Side-chain replacements in a minibinder designed against RimM

The binder covered a surface of the bacterial ribosome maturation factor RimM that combined strands, their neighboring loops and a helix near the C-terminus. This surface offered aromatic and aliphatic side chains for packing, along with charged groups and exposed backbone for polar bonds. All structures and binding outcomes described here were computed, and none came from an experiment.

Target sequence: MAKKQIGKIVNFFGLKGQLKVSVTSSSASERFKPGKTILIADATGQEKEYKITSLMIKNDRILAIGIEGYDDINQIQSFIGKEIYQNVRAPKGAYFYDDLIGMNVIDATGKDLGVVDHIEKMPACEYLVIGKTLYIPFLQEKFIASVDKKTKKITLTQLGTEATK

Starting binder sequence: SKLTLAEAKERAKKMKFGEVLEIVRESKNKKILKEFEELQKSLLKDPEYKDNPLGQHMAKKEFLREKAVELQ

Backbone model:
Amino acid sequence: MAKKQIGKIVNFFGLKGQLKVSVTSSSASERFKPGKTILIADATGQEKEYKITSLMIKNDRILAIGIEGYDDINQIQSFIGKEIYQNVRAPKGAYFYDDLIGMNVIDATGKDLGVVDHIEKMPACEYLVIGKTLYIPFLQEKFIASVDKKTKKITLTQLGTEATK
Amino acid sequence: SKLTLAEAKERAKKMKFGEVLEIVRESKNKKILKEFEELQKSLLKDPEYKDNPLGQHMAKKEFLREKAVELQ
Repeated sequence: MAKKQIGKIVNFFGLKGQLKVSVTSSSASERFKPGKTILIADATGQEKEYKITSLMIKNDRILAIGIEGYDDINQIQSFIGKEIYQNVRAPKGAYFYDDLIGMNVIDATGKDLGVVDHIEKMPACEYLVIGKTLYIPFLQEKFIASVDKKTKKITLTQLGTEATK
Repeated sequence: SKLTLAEAKERAKKMKFGEVLEIVRESKNKKILKEFEELQKSLLKDPEYKDNPLGQHMAKKEFLREKAVELQ
């Protein structure tokens, strides 16, 4: 386990103590889920643990989060500019692309989008192709929340669901 | 019957990525296909997009939608 910077607090978000975070980790949607613990360091590097109570994804670089016990804009002013760390393992599953063909894809609302027909390579990443018309970037954690070989289901993140639109 | 420009634009807004990609690919228009390749490369280098895969995906889709309208 290693401490890694996973983001930086760049501003307020709203009036109820949410924080706008610039993300530096590819796993942001999982690392910032409600219930997860993060470390916030001050300018001297001294860290304290905080629990996330809410998450709103703006895009793959920007999130808004709530912190347990900090629900007023006046309580969070000192957080602006601070870096966010977490003790992390690489979230991994090794997936052969052949194993993905035929799996059902479920969006963040629980809607079944159909089965993966094939995988198509493009410059930035591979795409899951569903029903020959729906293309979803196969970017784990950013767009893909889980891959379950037992149930043959691929579950999208909120960002991944936005990509289907 | 043939679509007006306004109707083609409205229809293209509803099309999925794969549908507009197929229209562009089936056109075999070498200039448009080269432009799409160059767009994809430029997005990987652009500071606004290089770490923004949703933005990249949406930019590619919008390009394809525009070209699909032009080809119809």

In the starting model, the second helix of the 72-residue binder lay against target Glu120, Met122, Thr133 and Tyr135. Its third helix met target Pro123 and Ala124, and its fourth ran from target Tyr127 and Phe143 to the C-terminus. Each variant was built on, and compared with, the best design up to that point, called the reference. Residues numbered above 100 belong to the target, and all others to the binder.

The replacement K16N performed on a par with the starting design in silico. Lys16, in a binder loop, had packed against target Thr133, while the shorter, uncharged asparagine only grazed Thr133 and Leu134. It was not kept.

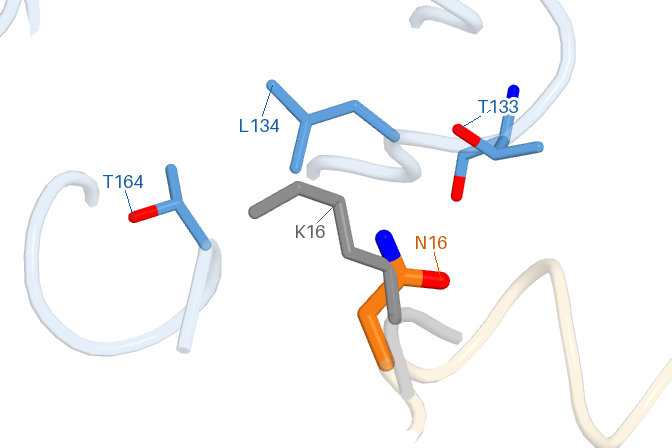
K16N near target Thr133, Leu134 and Thr164, with the old side chain in gray, the new one in orange and target residues in blue. Each close-up shows one of several predicted models, with close polar atoms joined by dashes; the text goes by what most predictions agree on, which may be fewer bonds.

Q40V/N52Y underperformed in silico and was discarded. Gln40, in the third helix, had rested on target Pro123, and the loop residue Asn52 had made no lasting contact. The variant could not be placed reliably on the target, leaving the contribution of each replacement unclear.

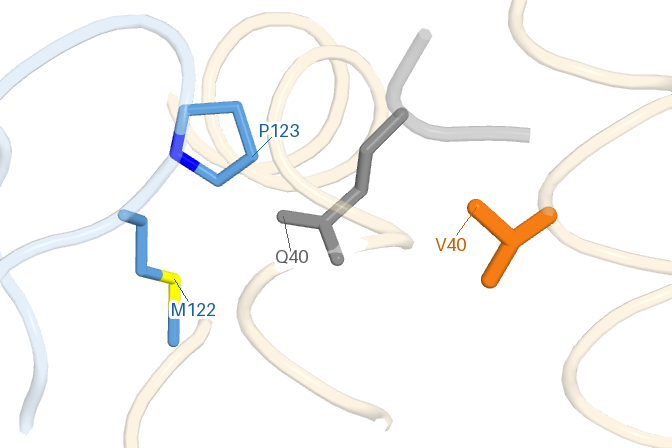
Q40V near target Met122 and Pro123, with the variant superimposed on the earlier design's pose.

With N29S/L54F/K60M, the binder outperformed the reference in silico and took its place. In the fourth helix, Phe54 packed against the same target residues as the leucine had: Phe143, Leu159, Glu162 and Ala163. Met60 exchanged the lysine's hydrogen bond to target Tyr127 for packing on Tyr127 and Ala124, and Gln40 gained packing and a hydrogen bond to the Ala124 backbone. Loop position 29 stayed clear of the target. Fuller nonpolar packing may explain the gain, but no single replacement could be credited.

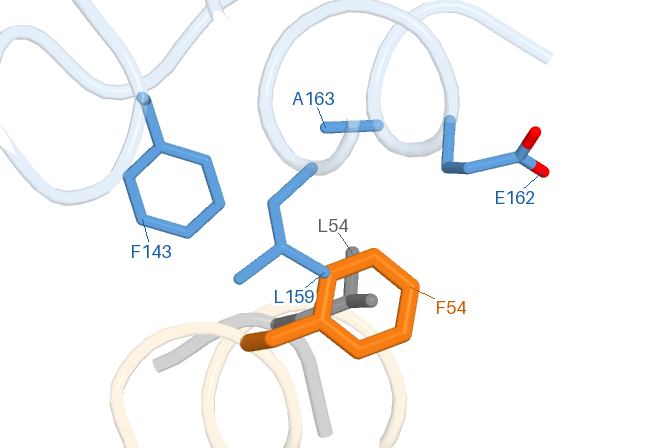
L54F beside target Phe143, Leu159, Glu162 and Ala163.

K16N, made on this new background, outperformed the reference in silico and was carried forward. Where the lysine had only brushed target Thr133 and Thr164, the asparagine formed a hydrogen bond to the Thr133 backbone, and binder Arg25 gained one to target Tyr135. Since the same replacement had been neutral earlier, its value seemed to depend on the rest of the interface.

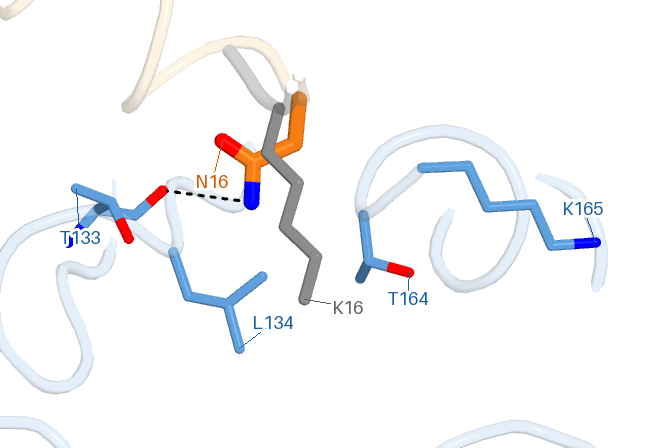
K16N beside target Thr133, Leu134, Thr164 and Lys165.

The second-helix pair V20L/L21V outperformed the reference in silico and became the new one. Position 20 made no stable target contact with either side chain. Leu21 had packed on target Tyr135, whereas the smaller valine met both Tyr135 and Met122. Binder Glu22 gained a hydrogen bond to Tyr135, and Asn16 settled against target Lys165. Meanwhile, Asn16 and Gly18 lost their hydrogen bonds to Thr133, and Phe17 left Met122. The helix may have seated more favorably, although the two replacements were not separated.

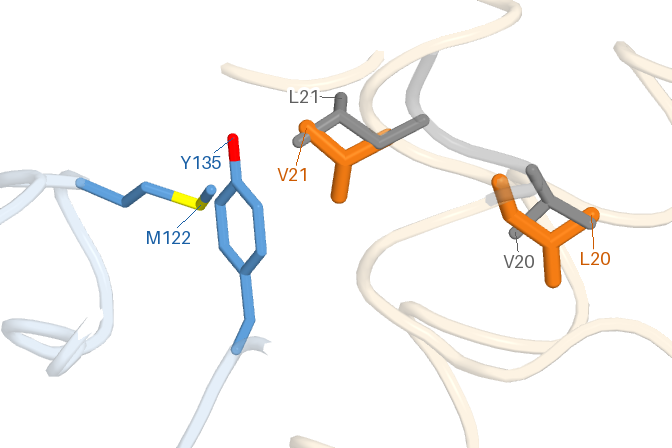
L21V and V20L, shown with target Met122 and Tyr135.

L44Y/M60A underperformed by a wide margin in silico and was dropped. Tyr44, in the third helix, still packed on target Ala124 as the leucine had, but Ala60 lost the methionine's contact with that residue. Gln40 also lost its packing and hydrogen bond there. Binder Phe17 and Lys41 gained contacts with target Met122 and Pro123, respectively, yet the looser fit around Ala124 probably mattered more.

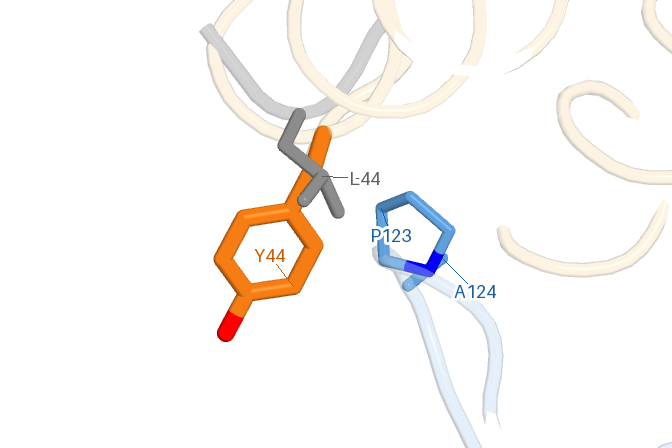
L44Y beside target Pro123 and Ala124.

On its own, Q40V underperformed in silico, so glutamine stayed. Valine preserved packing on target Pro123 and Ala124, but its side chain could not form the hydrogen bond to the Ala124 backbone. Binder Leu44 and Met60 also lost contact with Ala124, and Val21 with Met122, despite gains elsewhere. The glutamine thus appeared to help position this loop for its neighbors.

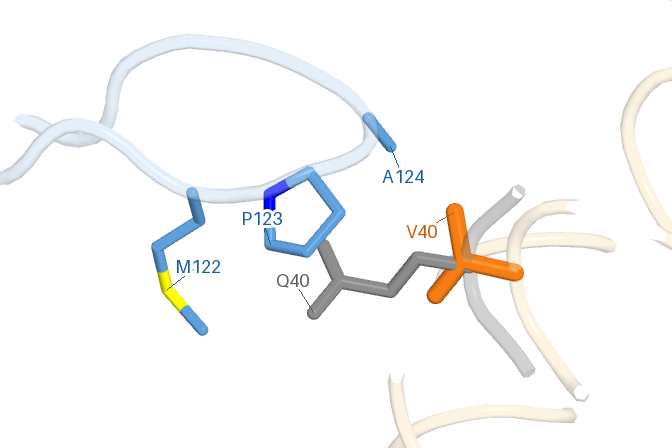
Q40V beside target Met122, Pro123 and Ala124.

A68V made no appreciable difference in silico and was not adopted. Neither side chain at this fourth-helix position engaged the target consistently.

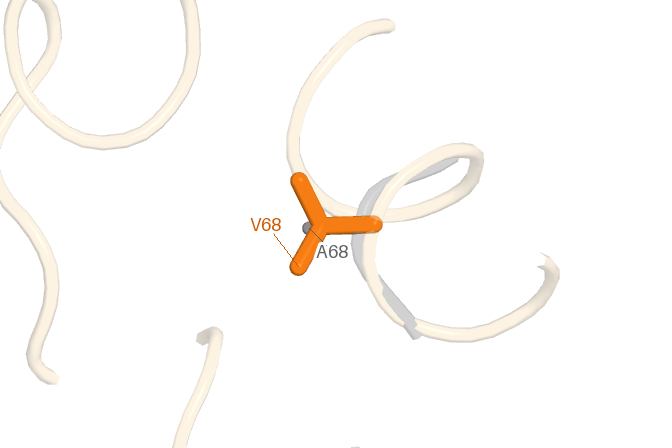
A68V, with no target residue near enough to be drawn.

The variant E19V/L44E severely underperformed in silico and was set aside. In the reference, Glu19 packed on target Thr133 and shared a backbone-to-backbone hydrogen bond with it, while Leu44 packed on Ala124. No trustworthy pose emerged for the variant. A charge against the nonpolar alanine could have been costly, as could a helix-disfavoring valine at position 19.

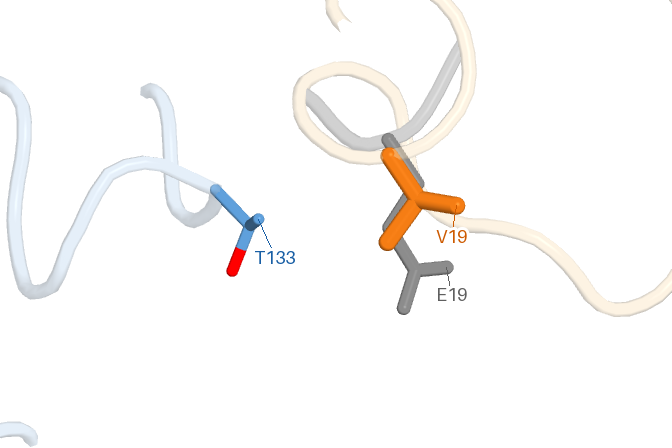
E19V beside target Thr133.

K2P left performance essentially unchanged in silico, and the reference stood. This loop position at the binder's N-terminus had no persistent target contact as either lysine or proline.

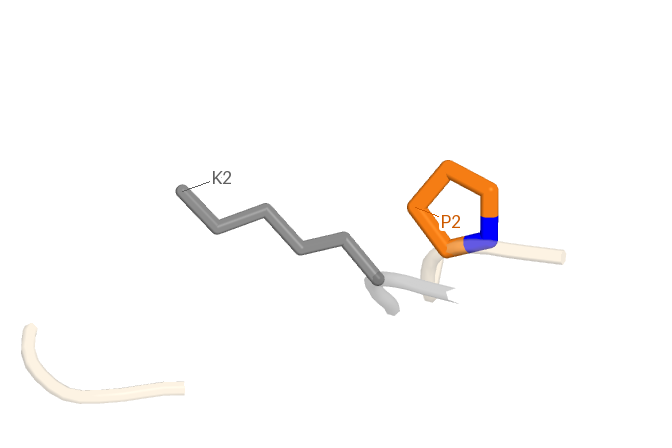
K2P, with no target residue within drawing range.

K14N roughly matched the reference in silico and was not retained. Both side chains at this first-helix position stayed off the interface.

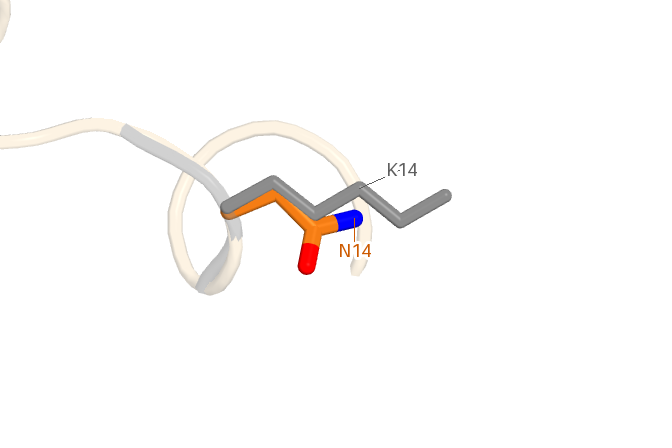
K14N, with no target residue close enough to show.

With F54I, the binder underperformed in silico, and phenylalanine was kept. The ring had spanned target Phe143, Leu159 and Glu162, whereas isoleucine reached only Leu159. Binder Pro53 also lost contact with Phe143, and His57 lost its hydrogen bond to the target Ala163 backbone. The smaller, branched side chain probably filled this site too poorly to hold the fourth helix in place.

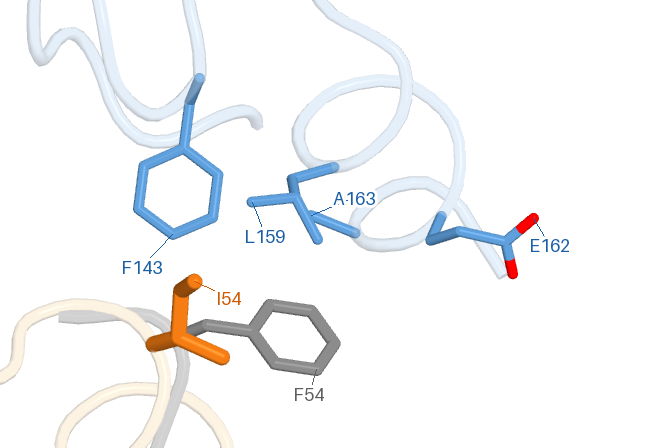
F54I among target Phe143, Leu159, Glu162 and Ala163.

F17Y/Q40E underperformed markedly in silico and was rejected. Phe17, in the second helix, had packed against target Tyr127 and Tyr135, and Gln40 had bonded to the Ala124 backbone. The variant's binding mode was too uncertain to interpret. It added a hydroxyl at an aromatic contact and exchanged an amide for a carboxylate, which normally cannot donate a hydrogen bond, so either replacement could have been responsible.

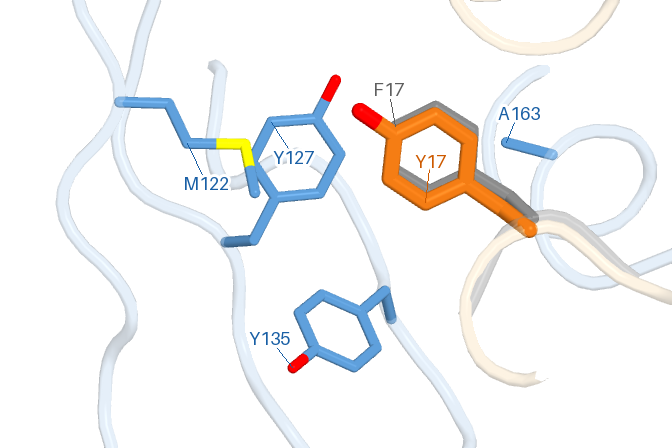
F17Y among target Met122, Tyr127, Tyr135 and Ala163.

The combination V21M/R25L/L44F also greatly underperformed in silico and was not pursued. Val21 had packed on target Met122 and Tyr135, and Leu44 on Ala124, while Arg25 had formed a salt bridge with Glu120 and a hydrogen bond to Tyr135. The variant gave no dependable pose. Leucine could supply neither of the arginine's polar bonds, and the larger side chains at 21 and 44 may have crowded their sites.

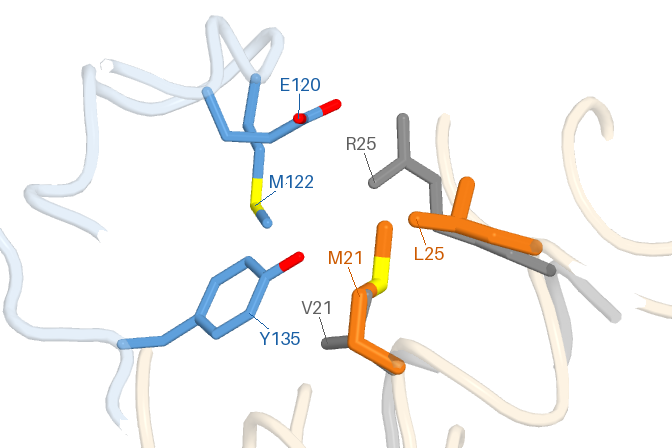
V21M and R25L beside target Glu120, Met122 and Tyr135.

For K41Y, the outcome in silico was about level with the reference, which was retained. Tyrosine packed on target Pro123, which the third-helix lysine had only skimmed, but this added contact brought no predicted benefit.

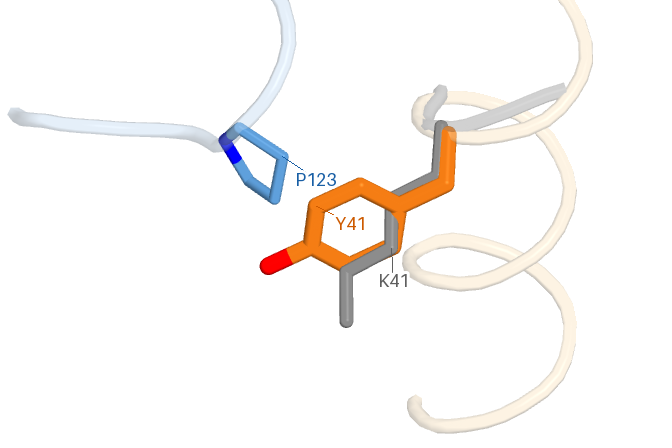
K41Y beside target Pro123.

F17Y/E19Q/F54Y underperformed substantially in silico and was discarded. Tyr17 kept the contacts with target Tyr127 and Tyr135 and added Met122. Gln19 still packed on Thr133, but the backbone hydrogen bond was now made by binder Gly18. Tyr54 retained target Phe143 and Leu159 while losing Glu162. Binder Val21 and Phe36 also left Met122, and Glu22 lost its hydrogen bond to Tyr135. The added hydroxyls may have suited these packing sites poorly, though neither was tested alone.

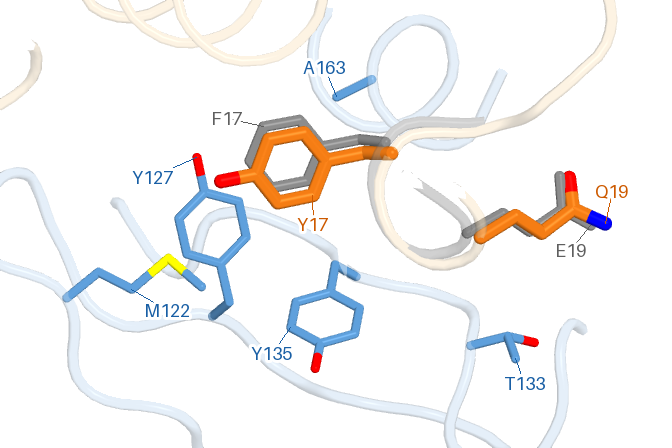
F17Y and E19Q with target Met122, Tyr127, Thr133, Tyr135 and Ala163.

A large drop accompanied E22W/Q40Y/F54V, which underperformed in silico and was not kept. Trp22 gave up the glutamate's packing and hydrogen bond with target Tyr135. Tyr40 held Pro123 but lost Ala124, and Val54 met target Lys142 and Phe143 but no longer Leu159 or Glu162. Binder Val21, Phe36 and Leu44 lost packing too. With all three contacting helices affected, the cause could not be narrowed down.

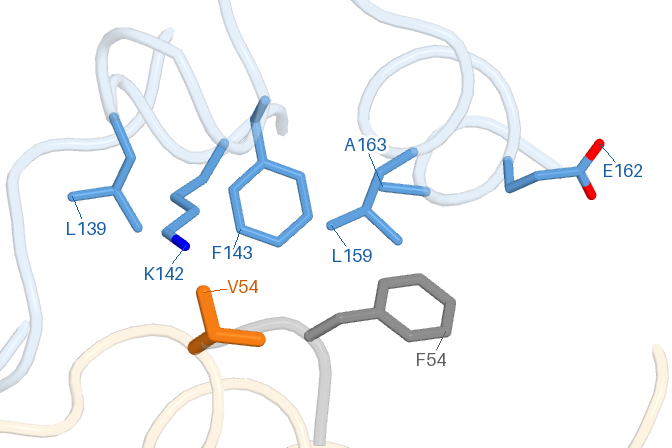
F54V among target Leu139, Lys142, Phe143, Leu159, Glu162 and Ala163.

Q40Y alone underperformed heavily in silico and was rejected. Like glutamine, tyrosine packed on target Pro123 and Ala124 and bonded to the Ala124 backbone, and it added a hydrogen bond to the Pro123 backbone. Binder His57 gained contacts with target Tyr127 and Pro137, while Leu44 lost Ala124. These contacts did not readily explain so large a drop. Given the valine result, the site seemed to need glutamine's shape as well as its hydrogen bond.

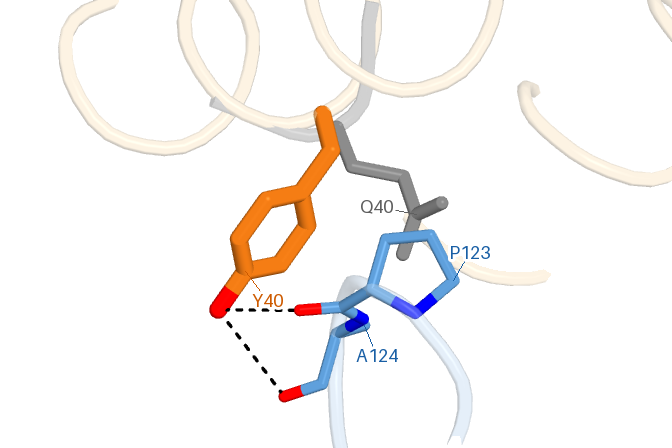
Q40Y beside target Pro123 and Ala124, with the old binder superimposed on the new pose.

The best design overall carried K16N/V20L/L21V/N29S/L54F/K60M. It far outperformed the starting binder in silico, and its interface was predicted with confidence.

Final binder sequence: SKLTLAEAKERAKKMNFGELVEIVRESKSKKILKEFEELQKSLLKDPEYKDNPFGQHMAMKEFLREKAVELQ

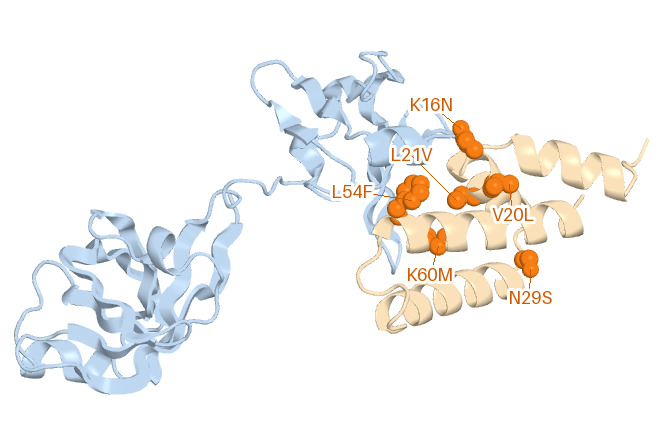
The whole final complex, with the target in pale blue, the binder in pale orange and side chains that differ from the start as orange spheres.

Taken together, the predictions favored nonpolar packing supported by well-placed polar bonds. The clearest preferences were for binder Gln40, reaching the target Ala124 backbone, and a broad phenylalanine at 54, against target Phe143, Leu159 and Glu162. The favored design also enclosed Ala124 with aliphatic Leu44 and Met60, and met target Tyr135 with aromatic Phe17, compact Val21 and polar Glu22. A positive Arg25 paired with target Glu120, His57 and Lys61 bonded to the target's C-terminal backbone, and a small amide at 16 helped in one background.

The predictions argued against valine or tyrosine at 40 and isoleucine at 54. Variants with tyrosine at 17, an aromatic or acidic residue at 44, alanine at 60 or leucine at 25 also fared poorly, though these replacements were only tested in combination. The replacements tried at 2, 14, 41 and 68 were neutral. Extra contacts alone did not ensure stronger predicted binding, which tended to fall when the fit around target Ala124 or Phe143 was disturbed.